The starting design is a nanobody set against gamma-glutamylcyclotransferase from Deinococcus, with all three of its CDR loops at the interface. Every structure and outcome here is a computed prediction, with no measured affinity behind it.

Target: MPADPTPDLPSSVFVYGTLMPDERYSGVASAAGAPERAERATLPGFVLHHLSPEGYPAVTPGAGTVHGWVLHYAPGTWAAALAHLDDLEGLHLRPPLYRRVPATPVTDAGTGRAWVYVYAREARLSAPGAVPVPSGRWTDVPDRHAPTPWPGDETEA

Starting nanobody: QVQLVESGGGLVQAGGSLRLSCAASGLPIIVFIMGWFRQAPGKEREFVAAISYLGDTKYADSVKGRFTISRDNSKNTQYLQMNSLKPEDTAVYYCAAGNEKGSAVDDGDLYWGQGTQVTVSS

Predicted structure:
Amino acid sequence: MPADPTPDLPSSVFVYGTLMPDERYSGVASAAGAPERAERATLPGFVLHHLSPEGYPAVTPGAGTVHGWVLHYAPGTWAAALAHLDDLEGLHLRPPLYRRVPATPVTDAGTGRAWVYVYAREARLSAPGAVPVPSGRWTDVPDRHAPTPWPGDETEA
Amino acid sequence: QVQLVESGGGLVQAGGSLRLSCAASGLPIIVFIMGWFRQAPGKEREFVAAISYLGDTKYADSVKGRFTISRDNSKNTQYLQMNSLKPEDTAVYYCAAGNEKGSAVDDGDLYWGQGTQVTVSS
């Protein structure tokens, strides 16, 4: 495939929910090889919701700041790690669950470049159970550890 | 082509055991939930059990303590061990799989097997 000279894309992702260290899906972020570095970060220009009963968060553009981590991957592991992350985040679903977009999170070292998964199902955010998280910190959600419900679960009727 | 292939169904006397298997191939997904549903004649399909990619399990109340779901991610295969079977467990059992997060709210995105018959005689 012919390629134009383009800037190198980042091999890092800003995570703010289930993919964060010690959260439910942190194992997916490491499944194809651990990140070589993880650092706390903020992402200005986004707002955070918690989705109940789904049990995971959503970010969308807006007047806020989201708190999370940048996970940095070695070049040899990035493609496989990205495939696992895209898969968890349902980019292949129709409509997609999330979209992956470039972003500029802020760390102690300054502003960097990373990918972020932005929630793609806007109608869900207007429905019951989409709860704003004004602090931008998903760790402030008290029931975030509740298991994702399963299809046909009687408790979700 | 996505295929979910169930095996292990059959006829068993009440109190007996069966082990169902479901092998998945051709899935365009890596991180997925797997589970079982069942449908008796004249009834709606109902949830039986599910197991997440990371091994978390969920069971319908009617089968808790009797059924155990497990998975082998290296083979993309899940298993349902069914003990202390009752005539009420008679149904076609369907294997299902789907995106770990997306399947939480929309069972229309699940992949389905063709089903395997389980018949429990008194």
């Amino acid at each position: 495939m012919p390629a134009d000279p383009t800037p190198d894309l980042p091999s890092s992702v800003f995570v703010y929910g289930t993919l964060m260290p010690d959260e439910r899906y942190s194992g997916v972020a490491s499944a194809a090889g651990a990140p070589e570095r993880a650092e706390r970060a903020t992402l200005p220009g986004f707002v955070l919701h918690h989705l109940s009963p789904e049990g995971y968060p959503a970010v969308t553009p807006g007047a806020g700041t989201v708190h999370g981590w940048v996970l940095h991957y070695a070049p040899g592991t990035w493609a496989a790690a990205l495939a696992h992350l895209d898969d968890l985040e349902g980019l292949h679903l129709r409509p997609p669950l999330y979209r992956r977009v470039p972003a500029t999170p802020v760390t102690d070292a300054g502003t960097g470049r990373a990918w972020v998964y932005v929630y793609a199902r806007e109608a869900r955010l207007s429905a019951p159970g989409a709860v704003p998280v004004p602090s931008g910190r998903w760790t402030d959600v008290p029931d975030r550890h509740a298991p994702t419900p399963w299809p046909g679960d009687e408790t979700e009727a | 082509q996505v295929q979910l292939v169930e095996s292990g169904g059959g006829l068993v006397q009440a109190g007996g055991s069966l082990r169902l298997s479901c092998a998945a191939s051709g899935l365009p997904i890596i991180v997925f939930i797997m589970g079982w549903f069942r449908q008796a004649p004249g009834k709606e399909r109902e949830f039986v059990a599910a197991i997440s990619y990371l091994g978390d399990t969920k069971y319908a109340d009617s089968v808790k303590g009797r059924f155990t779901i497990s998975r082998d991610n290296s083979k993309n295969t899940q298993y349902l061990q069914m003990n202390s079977l009752k005539p009420e467990d008679t149904a076609v059992y369907y294997c299902a799989a789907g995106n770990e997060k997306g399947s939480a709210v929309d069972d229309g995105d699940l992949y389905w097997g063709q089903g395997t018959q389980v018949t429990v005689s008194s």

Residues are numbered sequentially along each chain, not by an antibody scheme. CDR1 lies along the target helix bearing His84, Asp87 and Leu88. CDR2 reaches the target's Arg24, Tyr25 and Trp150. In CDR3, Asn99 hydrogen-bonds to the backbone of target Asp87, Glu100 hydrogen-bonds to target Tyr25, and Lys101 forms a salt bridge with target Glu89.

What happens when the binder's Ala104, in CDR3, is changed to Pro? The replacement is predicted to be neutral. Alanine rests against target Pro149, whereas proline meets target Trp150 and Pro151, apparently an even exchange of nonpolar contacts. The starting design remains the running best.

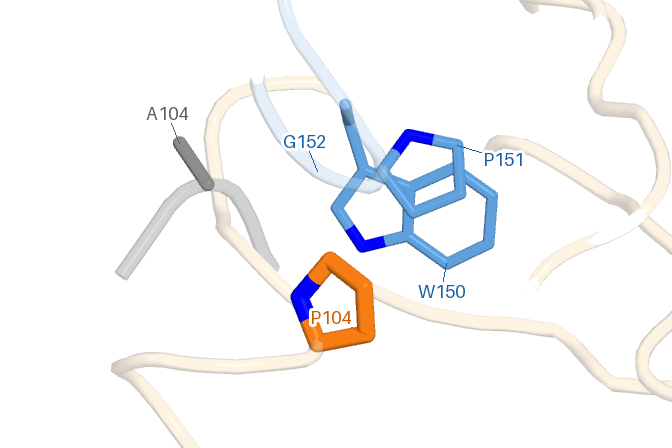
Ala104 to Pro near target Trp150, Pro151 and Gly152, with the old binder laid onto the new pose, the old side chain gray, the new one orange and target residues blue. Each close-up shows one of several predicted models, with close polar atoms joined by dashes; a bond that most other predictions lack is treated as absent in the text.

How does the binder fare with Glu100 to Tyr and Ala104 to Leu, both in CDR3? It underperforms in silico, and the pair is dropped. Glutamate had lain against target Tyr25 and Leu88, and alanine against target Pro149. The bulkier residues may not fit, but the variant cannot be placed reliably enough to tell.

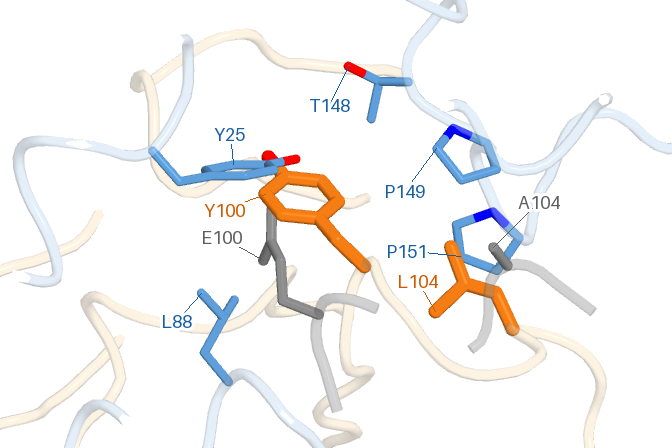
Glu100 to Tyr and Ala104 to Leu, with target Tyr25, Leu88, Thr148, Pro149 and Pro151.

What about Val31 to Thr in CDR1, with Leu110 to Tyr in CDR3? Predicted binding is essentially unchanged, so neither is kept. Threonine, similar in shape to valine, still touches target Val28 and Leu88, while tyrosine takes over leucine's contact with target Pro151.

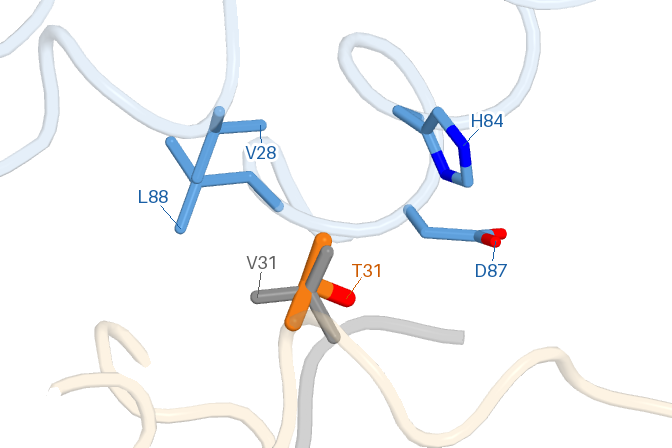
Val31 to Thr beside target Val28, His84, Asp87 and Leu88.

Where do Ile33 to Leu, Ile51 to Leu and Asn99 to Asp, one in each CDR, take the design? Predicted affinity falls, and the running best stays. Leu33 adds target Pro151 to its contact with Trp150, and position 51 still only grazes that tryptophan. Asp99 hydrogen-bonds to target His92 instead of the Asp87 backbone. Aspartate lacks asparagine's amide donor, a plausible cost, though this round cannot separate the replacements.

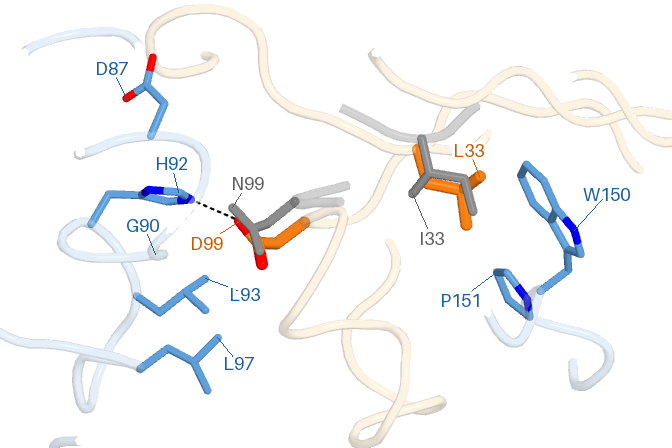
Asn99 to Asp and Ile33 to Leu, with target residues including Asp87, His92, Trp150 and Pro151.

What follows from Gly102 to Phe and Ser103 to Trp in CDR3? Predicted binding is sharply reduced, and both are discarded. Glycine only brushed target Leu93 and Leu97, and serine target Pro151. Adjacent aromatic rings might crowd the loop, but no dependable model of the complex emerges to confirm it.

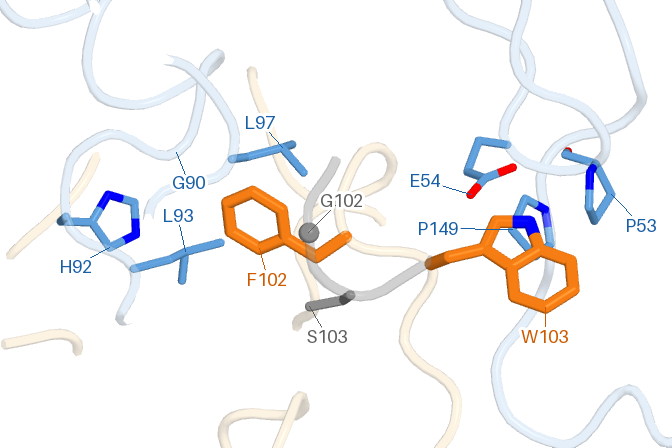
Gly102 to Phe and Ser103 to Trp, with target residues including His92, Leu93, Leu97 and Pro149.

What does Leu54 to Asp do in CDR2? Predicted affinity rises, making this the running best. Leucine lay against target Arg24 and Tyr25. Aspartate gives up the tyrosine but forms a salt bridge with Arg24, which also gains a hydrogen bond from binder Ser52. Pairing with the arginine's charge seems worth more than nonpolar contact.

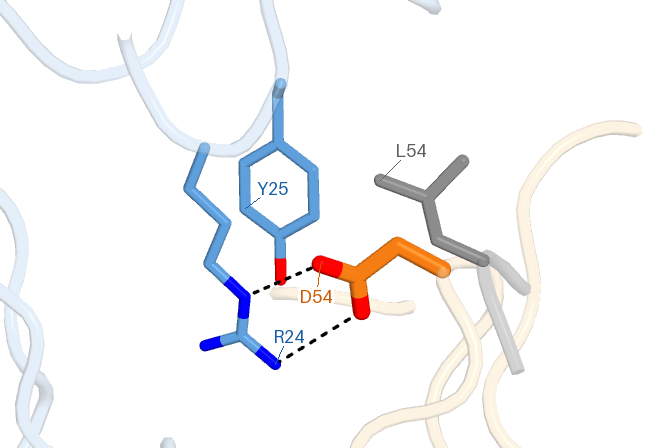
Leu54 to Asp beside target Arg24 and Tyr25.

How do Gly35 to Asp in CDR1, Ser52 to Glu in CDR2 and Asp107 to Asn in CDR3 work together? The combination is predicted to be deleterious and is set aside. The binder adopts a different pose, in which none of the new residues holds a consistent target contact. Position 52 loses its hydrogen bond to target Arg24, and position 35 its faint touch on target Trp150, but no single cause stands out.

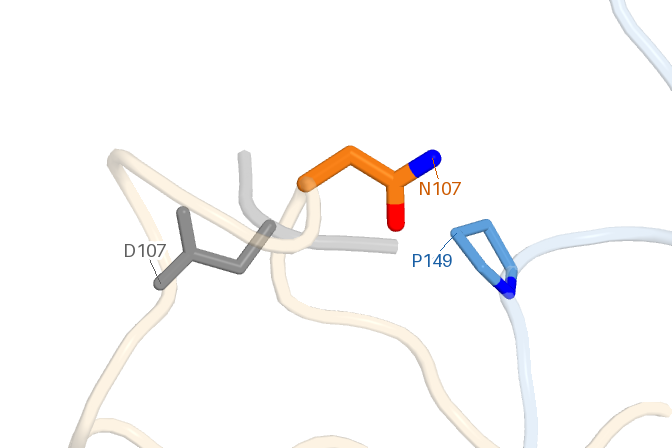
Asp107 to Asn with target Pro149, the old binder laid onto the new pose.

And Asn99 to Pro with Ala104 to Ser, in CDR3? Predicted affinity decreases, so the running best stands. Proline cannot donate a hydrogen bond to the target's Asp87 backbone and only skims target Leu93, while serine loses target Pro149. The binder also shifts, and its Ile30 lets go of target His84 and Asp87.

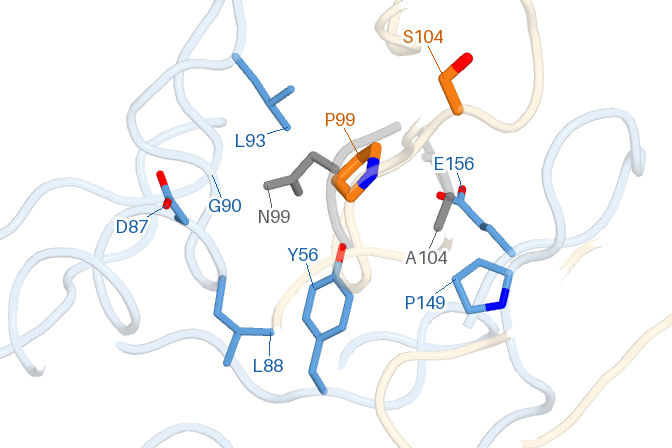
Asn99 to Pro and Ala104 to Ser, with target residues including Asp87, Leu93 and Pro149.

What comes of Pro28 to Arg and Val31 to Ala in CDR1? The pair outperforms the running best in silico by a wide margin and takes its place. Proline had no stable contact. Arginine lies along target Ala83 and His84, hydrogen-bonds to the Ala83 backbone, and engages target Asp87 through both its own backbone and a salt bridge. Ala31 leaves target Val28 and sits against Asp87 and Leu88. As the binder shifts, its Ile30 releases the helix and its Phe32 meets target Asp87 and His92. Charge pairing and a smaller neighbor probably both help.

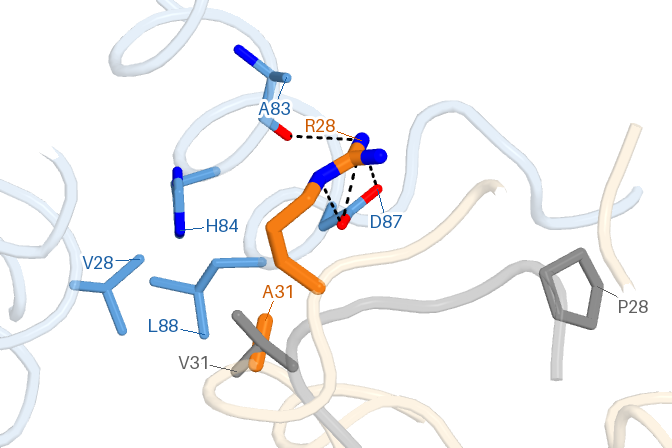
Val31 to Ala and Pro28 to Arg, with target Val28, Ala83, His84, Asp87 and Leu88.

What if Asn99 in CDR3 is changed to Lys? Predicted affinity falls steeply, and asparagine stays. It had been hydrogen-bonding to the backbone of target Asp87 and Leu88 and touching His92. Lysine hardly reaches Asp87 despite its opposite charge, and binder Arg28 loses target Ala83. The site appears to need a short amide more than a positive charge.

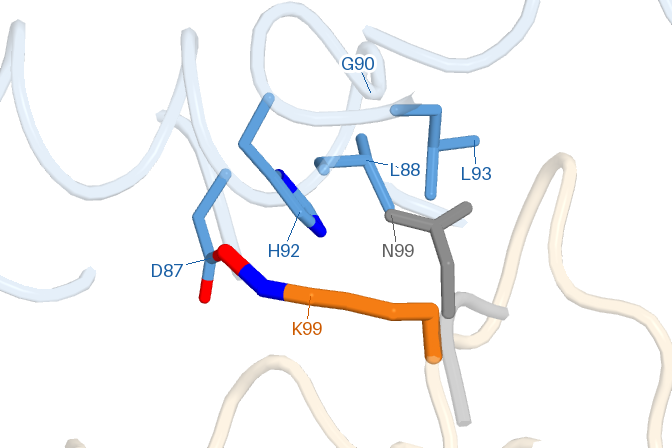
Asn99 to Lys among target Asp87, Leu88, Gly90, His92 and Leu93.

What is the effect of Glu100 to Asp, also in CDR3? It is predicted to be strongly deleterious and is not kept. Aspartate retains the hydrogen bond and contact with target Tyr25, so the local picture explains little. Elsewhere, binder Arg28, Tyr53 and Lys101 lose hydrogen bonds to target Ala83, Gly27 and Tyr98, respectively, although Tyr53 finds the target's Arg24 backbone. Reaching Tyr25 with a shorter side chain may pull the interface out of register.

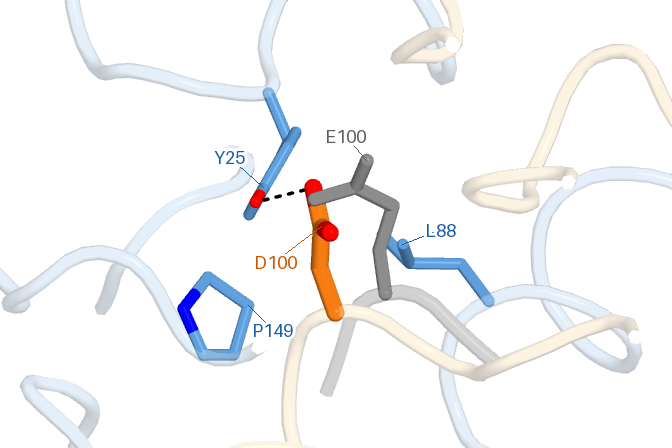
Glu100 to Asp with target Tyr25, Leu88 and Pro149.

How does Phe32 to Lys in CDR1 fare alongside Ala50 to Val in CDR2? Predicted binding is greatly reduced, and both are dropped. Lysine replaces the ring's contacts with a salt bridge to target Asp87 and a hydrogen bond to His92, while valine keeps alanine's contacts with target Trp150 and Pro151. Binder Arg28, however, loses target Ala83 and its backbone hydrogen bond to Asp87. The lysine may compete with the arginine, though valine's share is unknown.

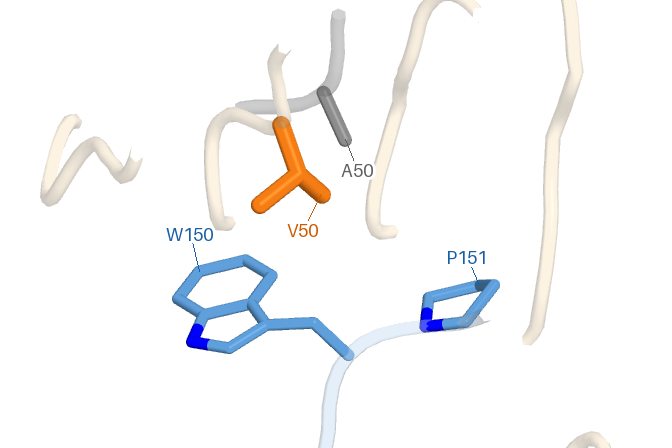
Ala50 to Val beside target Trp150 and Pro151.

What happens with Tyr53 to Ile in CDR2? Predicted affinity holds about level, and tyrosine is retained. Isoleucine keeps the contact with target Tyr25 but loses target Val28 and the hydrogen bond to the Gly27 backbone. A new salt bridge between binder Glu100 and target Arg24 may compensate.

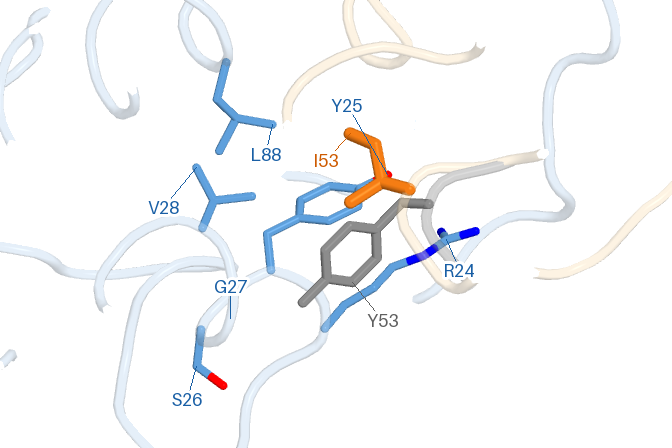
Tyr53 to Ile with target Arg24 through Val28 and Leu88.

What does Gly102 to Leu do by itself in CDR3? It is predicted to be neutral and is not carried forward. Leucine settles against target Leu93, which glycine only grazed. There is evidently room for a side chain here, but little reward.

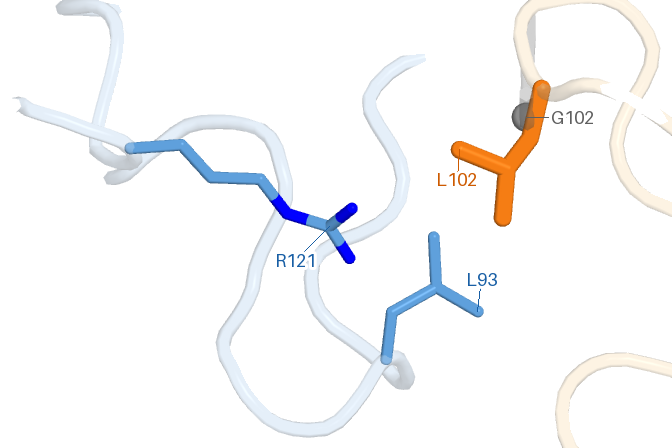
Gly102 to Leu near target Leu93 and Arg121.

What results from Ser52 to Asn in CDR2, with Ala104 to Pro and Asp109 to Asn in CDR3? Predicted affinity increases, and all three join the running best. Asn52 keeps serine's contact with target Trp150 and adds a hydrogen bond to Thr148. Asn109 trades contact with target Leu93 for a hydrogen bond to the Arg94 backbone, and binder Asp106 gains a salt bridge with target Arg121. Pro104 leaves target Pro149 and only skims Glu156 and Ala157. Proline alone was neutral earlier, which points toward the asparagines without proving either responsible.

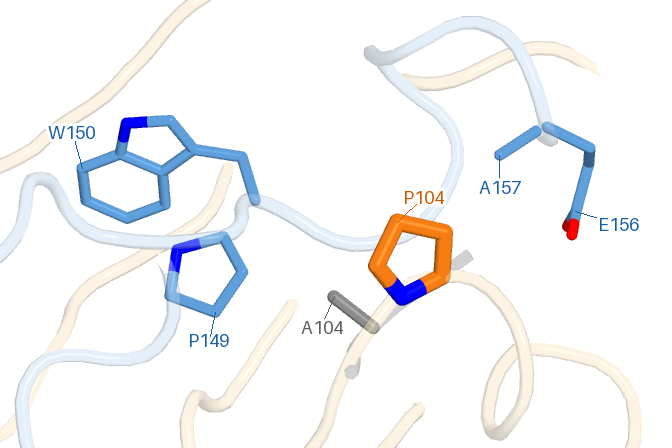
Ala104 to Pro with target Pro149, Trp150, Glu156 and Ala157.

What if Ala31 in CDR1 goes back to Val? The variant underperforms in silico, so alanine stays. Valine keeps target Asp87 but touches Val28 in place of Leu88, and binder Asp106 and Asn109 lose their contacts with target Leu93 and Arg94. Alanine probably seats the loop better against the helix than a branched residue, consistent with threonine offering no gain over valine.

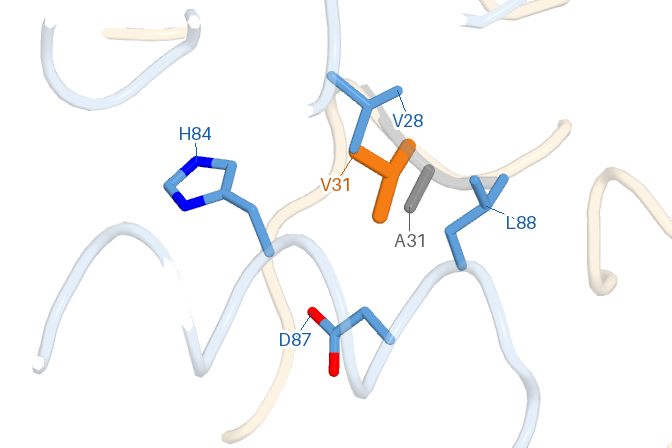
Ala31 to Val beside target Val28, His84, Asp87 and Leu88.

How do Asn52 to Trp and Lys58 to Phe in CDR2 combine with Lys101 to Ile in CDR3? Predicted affinity decreases drastically, and none is kept. The variant has no trustworthy placement. The new side chains cannot reproduce the salt bridges from Lys58 to target Asp153 and from Lys101 to target Glu89, and Asn52's bond to target Thr148 is also at stake. Any of these could matter.

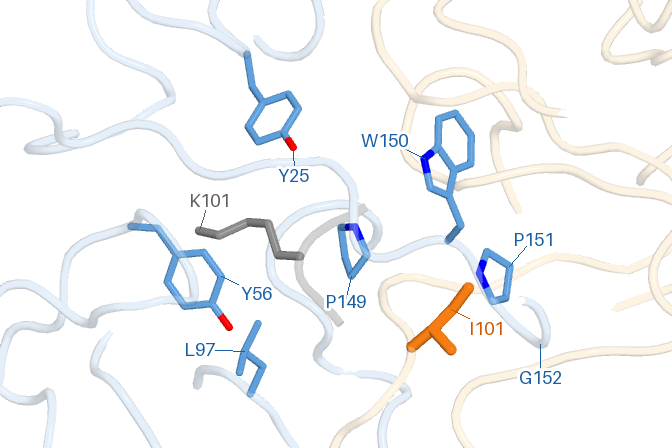
Lys101 to Ile with target residues including Tyr25, Tyr56 and Leu97, the variant laid onto the earlier design's pose.

What about Tyr53 to Gln in CDR2, with Asp107 to Gly in CDR3? The pair is predicted to be highly deleterious and is discarded. Tyrosine lay against target Tyr25 and Val28, while aspartate only brushed target Pro151 and Gly152. Since isoleucine was tolerated, position 53 may need nonpolar bulk, or glycine may loosen CDR3. The modelled complex is too uncertain to decide.

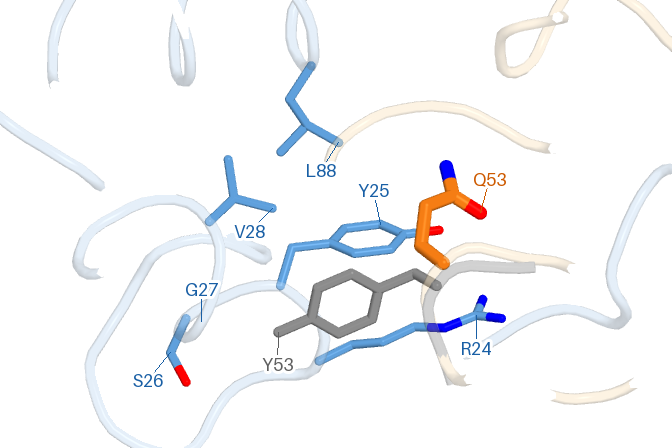
Tyr53 to Gln with target Arg24 through Val28 and Leu88, the variant laid onto the earlier design's pose.

The best design overall carries Pro28 to Arg, Val31 to Ala, Ser52 to Asn, Leu54 to Asp, Ala104 to Pro and Asp109 to Asn. It far outperforms the starting design in silico, and its interface is modelled with confidence.

Final nanobody: QVQLVESGGGLVQAGGSLRLSCAASGLRIIAFIMGWFRQAPGKEREFVAAINYDGDTKYADSVKGRFTISRDNSKNTQYLQMNSLKPEDTAVYYCAAGNEKGSPVDDGNLYWGQGTQVTVSS

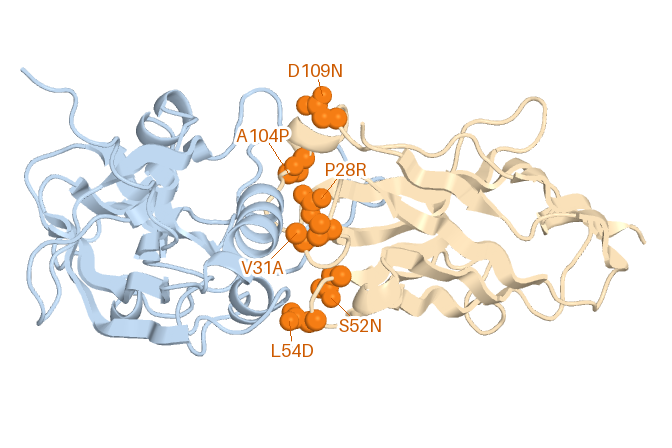
The whole final complex, with the target pale blue, the binder pale orange and side chains that differ from the start as orange spheres.

The predictions favor a binder that pairs with this target's charges: Arg28 with target Asp87, and Asp54 with target Arg24. The favored design also keeps Lys101 against target Glu89 and the nearby tyrosines, and Lys58 against target Asp153, though neither was tested alone. Along the target helix, the predictions prefer a small Ala31 and the amide of Asn99. At target Tyr25, they favor the full reach of Glu100 and a bulky, largely nonpolar residue at binder position 53. Binder Ile33, Ala50 and Asn52 cover the target's Thr148 to Pro151 stretch.

The predictions argue against lysine at binder position 99, aspartate at 100 and a return to valine at 31. More tentatively, they disfavor a second positive charge at 32, paired aromatics at 102 and 103, and exchanging the interface lysines for nonpolar residues. A new contact tends to pay off in these models only when the rest of the interface stays well seated.